Interviewer: The target is the transcription regulator AsnC/Lrp ligand binding domain-containing protein from the TACK group.

Its sequence, whose residues carry no prefix, is: MISVYILGKVGTGDELEVLDTFRDTAQVRKASLTYGTYDLCLETLFETMEELDDFLFNVVRKTPGITDTVTLVAAKTISKDS

The starting antibody Fv, numbered sequentially along its heavy (H:) and light (L:) chains, is: VH: QVQLQESGPGLVKPSETLSLTCTVSGFSVLHFASHWVRQAPGKGLEWLGVIYNGENPSYNTPFTSRLTISVDTSKNQFSLKLSSVTAADTAVYYCARPYPGGAVHWGQGTLVTVSS VL: EIVLTQSPDFQSVTPKEKVTITCRASQSVDGDLHWYQQKPDQSPKLLIKHVSTLESGIPSRFSGSGSGTDFTLTINSLEAEDAATYYCQQKDDYSWTFGQGTKLEIK

In silico complex, binder last:
């Protein structure tokens, strides 16, 4: 599994529609509206880099209201099981 | 352009299995939830269930023992099977899928009558 | 499980009237409340997203408001073409819930 964080800017007034889009996607484990330089953080999982590329072009790029994205592919992850 | 089309038999005998397919064009079934909704004649909308990414179906509670939703990714289709049908299962059946930006695409609906 | 209860079930209305339809949720839904219009023999049509945002192409005479458990669809100056059944909808993480519907007919 490839863990990916996608940061994006969201147009004023588009916030709930953007979150609703990612409610409906299976690859997104958590979607948050954030303060700071970016307005959106997606926590996502993929089997392959091809799946990530397909998601970026066919879901993220097609989501109205998202601009300027940064994709962060996790190299190593430490998780404290809850 | 995203289009959804329901297909399947319009008449099903009591106690048999109702089987429908929704063909999706213009967008992959892999990325978004695929829903089934029905409407008995003169009644309201009833959500049946959803499937994500070809896996992990979730069903409305009354249907958990009778309903199966599945995906065929090679044909870009998703399907519904409802077992042990009765006259109460007579309805128009819709497939519906969300689209980026909060829109929802609906099929035109197909009437299924449960009758001897 | 959230239950959505609409009021009224049926209303006979005159063109140009202001029409109000309510939807009450059994627990708070925090902006995940949407409205559909359905005309006879047609598929449901999304009118309003997230309480108050009009879907593209929907006339401005439609509006939505509310918060918490109480929500309202308003048609300001009803047109004859607005005769339809209206449903509120809530989305959970995976599931949809519809209200029982409100049928509007023209007098």
């Amino acid at each position: 599994m490839i863990s990916v964080y996608i940061l994006g800017k969201v147009g004023t007034g588009d916030e709930l529609e953007v979150l609703d889009t990612f409610r409906d996607t299976a690859q997104v484990r958590k979607a948050s509206l954030t303060y700071g330089t970016y307005d959106l953080c997606l926590e996502t999982l993929f089997e392959t880099m091809e799946e990530l590329d397909d998601f970026l072009f066919n879901v993220v790029r097609k989501t109205p209201g998202i601009t300027d994205t940064v994709t962060l592919v996790a190299a190593k992850t430490i998780s404290k099981d809850s | 352009q995203v289009q959804l089309q329901e297909s399947g038999p319009g008449l099903v005998k009591p106690s048999e299995t109702l089987s429908l397919t929704c063909t999706v064009s213009g967008f992959s079934v892999l990325h978004f939830a695929s829903h089934w909704v029905r409407q008995a004649p003169g009644k309201g909308l009833e959500w049946l269930g959803v499937i994500y990414n070809g896996e992990n179906p979730s069903y409305n509670t009354p249907f958990t023992s009778r309903l199966t939703i599945s995906v065929d990714t090679s044909k870009n289709q998703f399907s519904l099977k409802l077992s042990s049908v009765t006259a109460a299962d007579t309805a128009v059946y819709y497939c519906a899928r969300p689209y980026p930006g909060g829109a929802v695409h609906w099929g035109q609906g197909t009437l299924v009558t449960v009758s001897s | 499980e959230i239950v959505l209860t609409q009021s009224p079930d049926f209303q006979s209305v005159t063109p140009k009237e202001k029409v109000t339809i309510t939807c009450r949720a059994s627990q708070s839904v925090d902006g995940d409340l949407h409205w559909y219009q359905q005309k006879p023999d047609q598929s449901p049509k999304l009118l309003i997203k997230h309480v108050s945002t009009l879907e593209s192409g929907i006339p401005s005479r439609f509006s939505g408001s509310g918060s918490g458990t109480d929500f309202t669809l308003t048609i300001n100056s009803l047109e004859a073409e607005d005769a339809a059944t209206y449903y509120c909808q809530q989305k959970d993480d995976y599931s949809w819930t519809f209200g029982q519907g409100t049928k509007l007919e023209i007098k």

Designer: Every structure and every gain, loss or tie in binding here is computed rather than measured.

Interviewer: Tell me if H:Phe32→Asn with H:Pro98→His compromises binding.

Designer: Yes, predicted binding is compromised. In the starting design, H:Phe32 rests against Thr21, Asp24, Thr25 and Val59, and H:Pro98 against Asp24. The variant has no reliable pose, so I can only infer that these polar replacements fit less snugly. The starting design remains the parent, the best design so far.

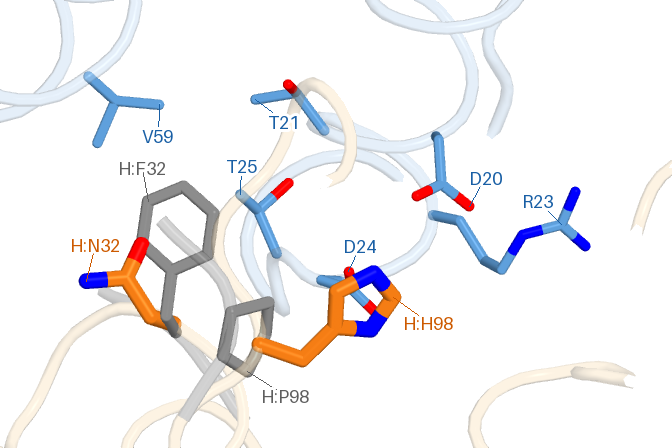
H:Phe32→Asn and H:Pro98→His overlaid on the parent's pose near Thr21, Asp24 and Val59, with old side chains gray, new ones orange and target residues blue. In every panel, a dashed line is a polar contact in that particular model; only those that persist from model to model count as bonds in the text.

Interviewer: Relative to the parent, would H:His31→Asp with H:Ala33→Arg be expected to raise or lower binding?

Designer: Lower it, most likely, so neither is kept. H:His31 hydrogen-bonds to Asp54 and touches Val59, while H:Ala33 makes a backbone-to-backbone hydrogen bond with Asp24. The new contacts are uncertain, but aspartate could repel Asp54, and arginine may be too bulky where the backbones meet.

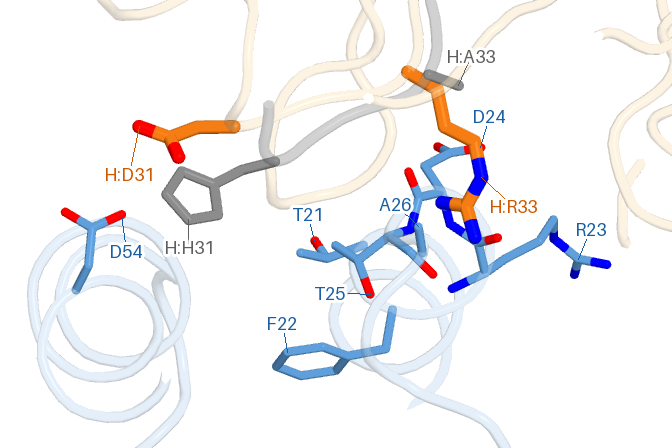
H:His31→Asp and H:Ala33→Arg overlaid on the parent's pose, with Arg23, Asp24 and Asp54.

Interviewer: Consider H:His31→Tyr with L:Thr53→Lys. Does the pair raise, lower or preserve binding?

Designer: It raises predicted binding greatly. H:Tyr31 trades histidine's hydrogen bond to Asp54 for one to Asn58, and lies against Asp54, Asn58 and Val59. Where L:Thr53 only grazes Glu17, lysine forms salt bridges with Asp14 and Glu17 and hydrogen-bonds to the Gly13 backbone. A long, positive side chain seems well suited to that acidic patch, though I can't divide the credit. Both mutations enter the parent.

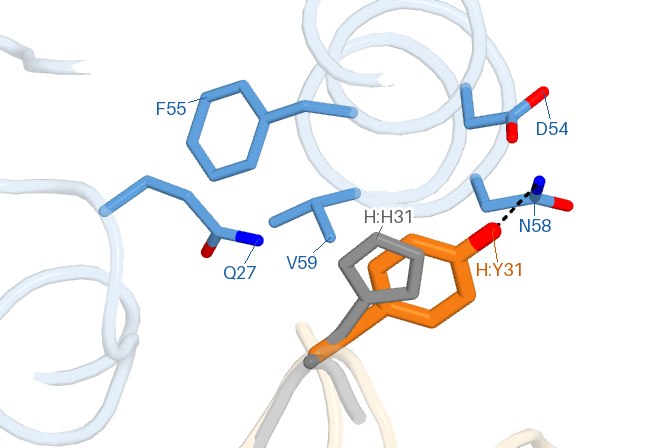
H:His31→Tyr with Asp54, Asn58 and Val59.

Interviewer: Does H:Tyr31→Gly with H:Tyr52→Ser make the association less stable?

Designer: Yes, far less stable in the prediction, and the parent stands. Glycine removes the ring lying along Asp54, Asn58 and Val59, and serine removes the one covering Asp24, Thr25 and Ala26. No dependable pose emerges, plausibly because so much packing surface goes at once.

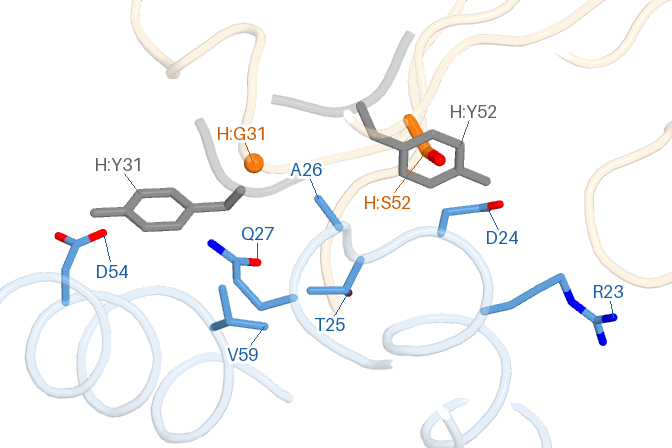
H:Tyr31→Gly and H:Tyr52→Ser with Asp24, Ala26, Asp54 and Val59.

Interviewer: What does H:Tyr99→His with H:Gly102→Ala do to the strength of the complex?

Designer: It weakens the modelled complex, so both are dropped. H:Tyr99 skims Thr21 and Lys62, and histidine skims only Thr21. H:Gly102 hardly meets Asp20 and Thr21, whereas alanine sits against Glu17 and Asp20 and hydrogen-bonds to Thr21 through its backbone. These added contacts don't explain the loss.

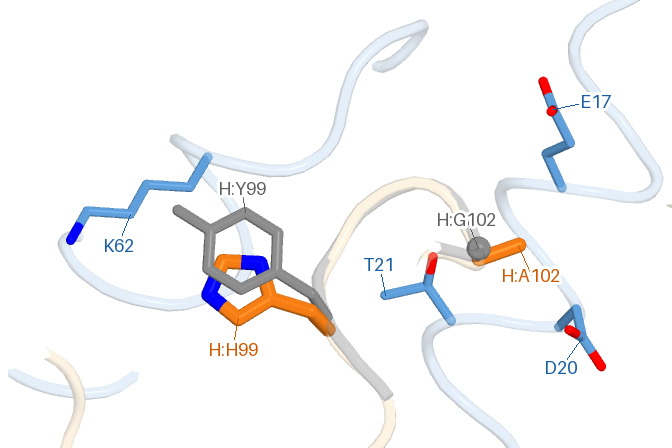
H:Tyr99→His and H:Gly102→Ala with Glu17, Asp20, Thr21 and Lys62.

Interviewer: What is the expected binding outcome of H:Tyr31→His with L:His50→Lys?

Designer: Probably much diminished binding, so the parent stays. Returning to histidine presumably gives up tyrosine's hold on Asn58. L:His50 nestles against Leu16, Glu17 and Asp20, and a flexible lysine may not replace that ring despite the acids nearby. Without a trustworthy pose, both reasons are inferences.

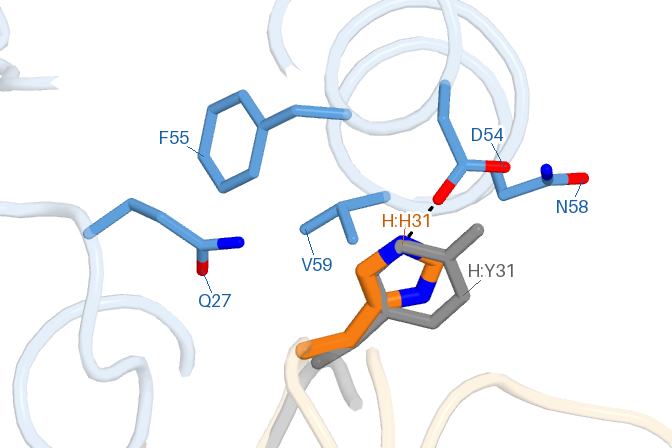
H:Tyr31→His with Asp54, Asn58 and Val59.

Interviewer: Tell me if H:Ala33→His with L:Lys49→Val compromises binding.

Designer: Yes, severely, by the prediction, and neither carries forward. The framework residue L:Lys49 forms a salt bridge with Glu17, which valine cannot do. Histidine may also crowd the backbone hydrogen bond between H:Ala33 and Asp24, as arginine may have, but the variant can't be placed with confidence.

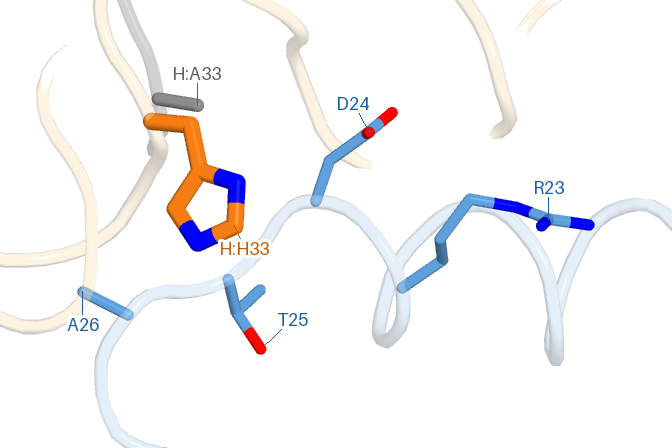
H:Ala33→His with Arg23, Asp24, Thr25 and Ala26.

Interviewer: Would H:Phe32→Gln with H:Tyr52→Leu be expected to raise or lower binding relative to the parent?

Designer: Neither; it would likely leave binding about the same. Glutamine replaces phenylalanine's broad packing with a hydrogen bond to Thr25. Leucine keeps Ala26 but loses Asp24 and Thr25, while H:Pro100 gains contact with Thr21. The new contacts may offset the lost ones, so these rings appear replaceable, at least in this combination. The parent is unchanged.

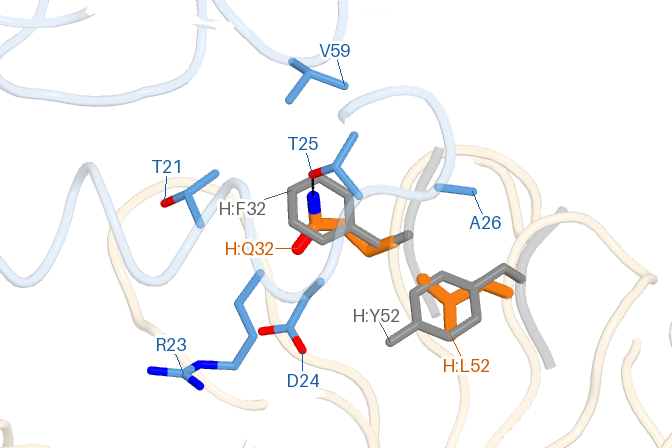
H:Phe32→Gln and H:Tyr52→Leu with Thr21, Asp24, Thr25 and Ala26.

Interviewer: Consider H:Tyr31→Thr with L:Lys53→Tyr. Does that raise, lower or preserve binding?

Designer: It lowers predicted binding sharply, and both are set aside. There is no settled pose to inspect. Threonine is probably too short to span Asp54, Asn58 and Val59, and tyrosine at L:53 lacks the charge that pairs with Asp14 and Glu17. Either loss could dominate.

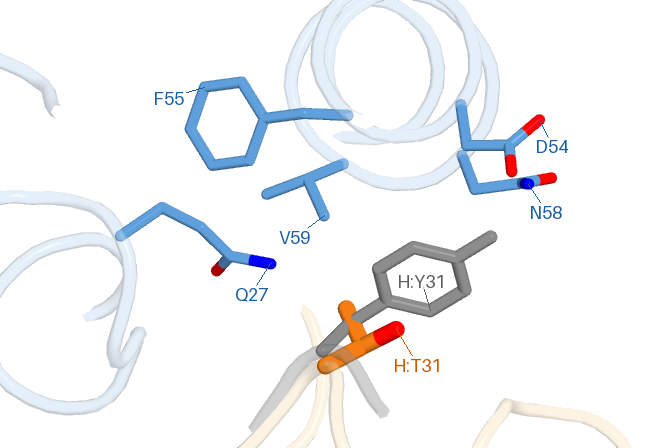
H:Tyr31→Thr with Asp54, Asn58 and Val59.

Interviewer: Does L:Gly31→Tyr make the association less stable?

Designer: No, the computed association becomes more stable. Glycine has no lasting contact with the target, whereas tyrosine reaches Leu16. Covering that hydrophobic side chain with a ring is the likely benefit. As the only mutation in this round, it earns the credit, and it joins the parent.

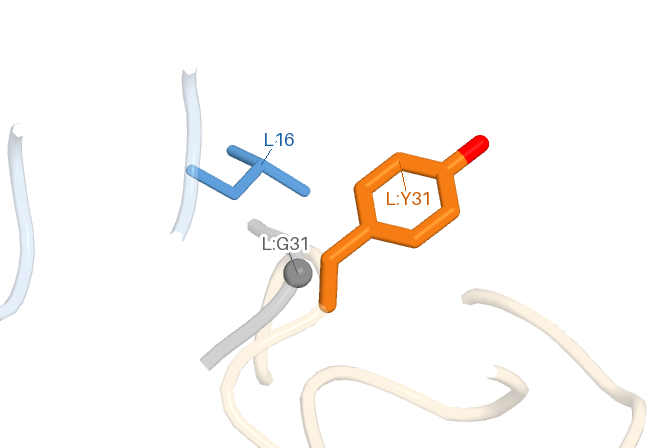
L:Gly31→Tyr with Leu16.

Interviewer: What does H:Gly101→Arg with L:Asp92→Tyr do to the strength of the complex?

Designer: It is predicted to weaken it. Arginine keeps the backbone hydrogen bond to Thr21, adds one to the Pro64 backbone and forms salt bridges with Asp14 and Glu17. Position L:92 only brushes Arg23 either way. Although some packing appears elsewhere, L:Lys53 loses its bridge to Asp14 and H:Pro100 loses contact with Lys62. Arginine may be competing for acids that the lysine already serves. Neither mutation stays.

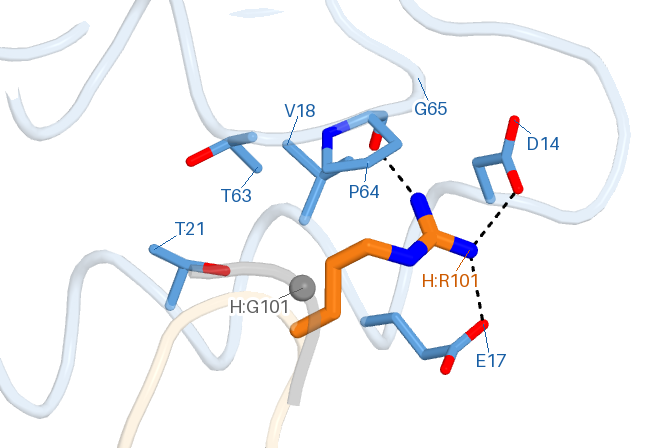
H:Gly101→Arg with Asp14, Glu17, Thr21 and Pro64.

Interviewer: What binding outcome is expected from H:Pro100→Arg with L:Tyr31→His?

Designer: Probably diminished binding, so the parent holds. H:Pro100 lies against Lys62 and Thr63; arginine instead meets Lys62 and Pro64 and hydrogen-bonds to the Asn58 backbone, while H:Phe32 loses Val59. L:His31 still touches Leu16. Losing proline may loosen the loop, or the smaller, more polar histidine may cover Leu16 less well.

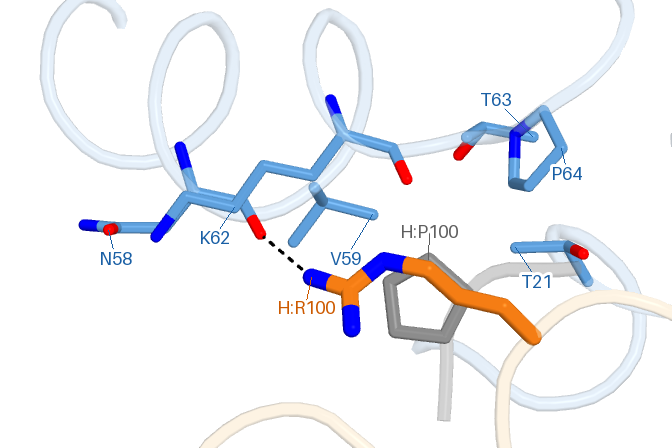
H:Pro100→Arg with Asn58, Lys62, Thr63 and Pro64.

Interviewer: Tell me if H:Gly54→Asp compromises binding.

Designer: Yes, computed binding suffers, and the parent is retained. Neither residue makes a persistent target contact, and H:Tyr31 even gains one with Phe55, so the contacts leave this result unexplained.

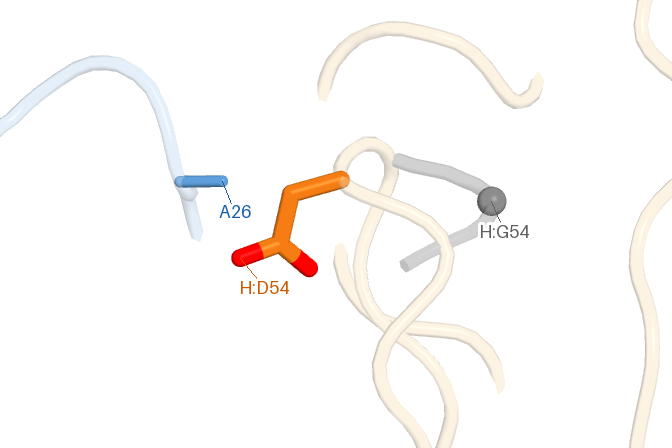
H:Gly54→Asp near Ala26, with the parent overlaid on the variant's pose.

Interviewer: Against the parent, would H:Ala33→Gly be expected to raise or lower binding?

Designer: Lower it, most likely, so alanine stays. The backbone hydrogen bond with Asp24 survives, and H:Tyr31 again picks up Phe55, so no lost contact accounts for it. Perhaps glycine's flexibility makes the loop costlier to hold in its bound shape.

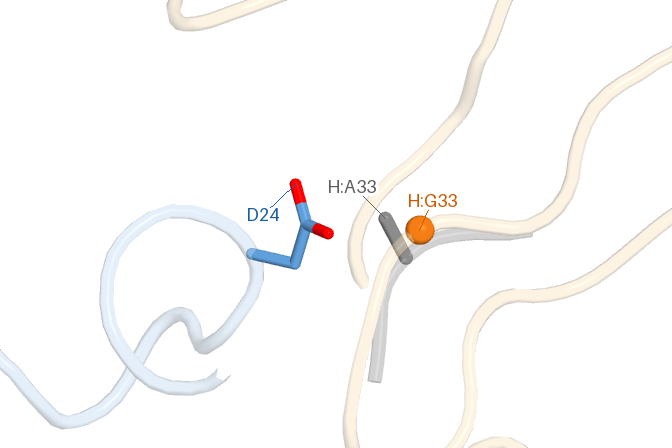
H:Ala33→Gly with Asp24.

Interviewer: Consider H:Tyr31→Asn with L:Lys53→Thr. Is binding raised, lowered or preserved?

Designer: Greatly lowered in the prediction, and the pair is discarded. The pose is unresolved, but threonine cannot form lysine's salt bridges with Asp14 and Glu17. Asparagine can hydrogen-bond, yet probably offers Asp54, Asn58 and Val59 much less surface than tyrosine does.

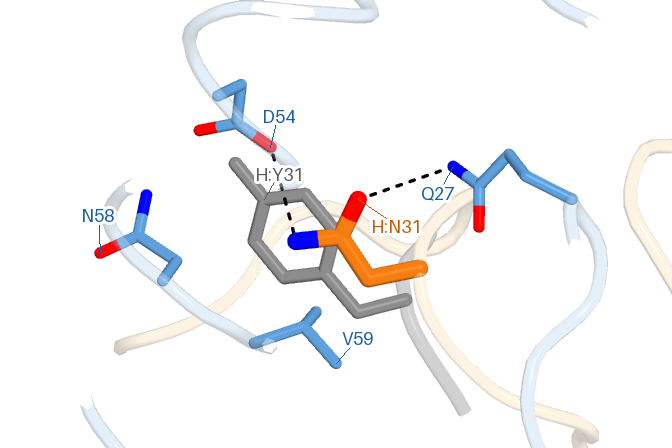
H:Tyr31→Asn with Asp54, Asn58 and Val59.

Interviewer: Does H:Tyr99→Trp with L:Lys53→Ile make the association less stable?

Designer: Yes, the modelled association is far less stable, so neither is adopted. Position H:99 stays peripheral, grazing Thr21 instead of Lys62. Isoleucine scarcely reaches Glu17, losing the salt bridges and the hydrogen bond to Gly13. With H:Tyr31 intact this time, the lysine's loss is the likelier cause, though tryptophan may contribute.

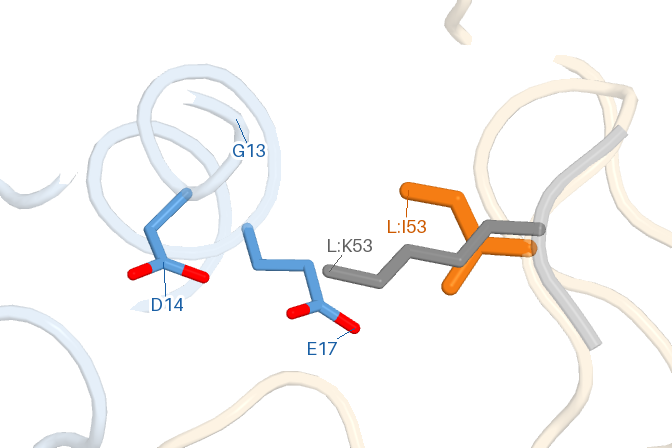
L:Lys53→Ile with Gly13, Asp14 and Glu17.

Interviewer: What does H:Leu30→Lys with H:Gly54→Asp do to the strength of the complex?

Designer: It strengthens the predicted complex, and both are kept. H:Leu30 has only a glancing contact with Gln27, whereas lysine forms a salt bridge with the target's Asp54. The binder's H:Asp54 now leans on Ala26, where glycine has no stable contact. H:Asn53 gains hydrogen bonds to Gln27 and the Ala26 backbone, and the H:Tyr31 backbone gains one to Thr25. Since H:Gly54→Asp alone is unfavorable, the lysine appears to make the difference. Whether it would do as well without the aspartate is untested.

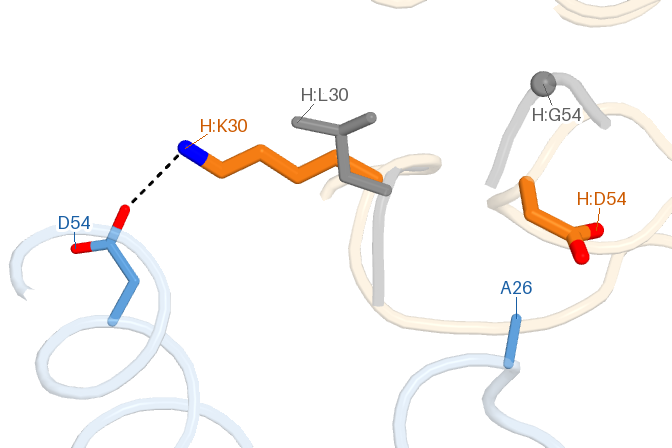
H:Leu30→Lys and H:Gly54→Asp with the target's Ala26 and Asp54.

Interviewer: Which design ranks best overall?

Designer: That one, which is predicted to bind far better than the start and has a confidently modelled interface. It carries H:Leu30→Lys, H:His31→Tyr, H:Gly54→Asp, L:Gly31→Tyr and L:Thr53→Lys.

Its sequence is: VH: QVQLQESGPGLVKPSETLSLTCTVSGFSVKYFASHWVRQAPGKGLEWLGVIYNDENPSYNTPFTSRLTISVDTSKNQFSLKLSSVTAADTAVYYCARPYPGGAVHWGQGTLVTVSS VL: EIVLTQSPDFQSVTPKEKVTITCRASQSVDYDLHWYQQKPDQSPKLLIKHVSKLESGIPSRFSGSGSGTDFTLTINSLEAEDAATYYCQQKDDYSWTFGQGTKLEIK

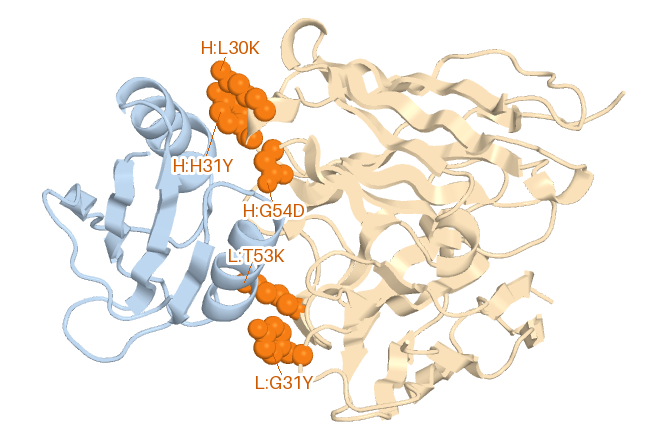
The whole final complex, with the target pale blue, the binder pale orange and side chains that differ from the start as orange spheres.

Interviewer: So what does this target want from a binder?

Designer: The predictions favor well-placed positive charges facing its acids: L:Lys53 at Asp14 and Glu17, and H:Lys30 at Asp54. L:Lys49 and L:Lys91 add bridges to Glu17 and Asp20, while L:Asp32 and L:Asp93 pair with Arg23. They also favor tyrosine at L:31 over Leu16 and at H:31 along Asn58 and Val59, though the latter never changes alone. Where the binder's backbone bonds to Asp24 and Thr21, small residues seem to suit, with alanine at H:33 and glycine at H:101. H:32 and H:52 look more tolerant, accepting glutamine and leucine together.

The predictions argue against an uncharged L:53, a smaller side chain at H:31, either glycine or bulk at H:33, and arginine at H:100 or H:101, although most of that evidence comes from paired mutations. They favor new contacts that leave the existing ones in place.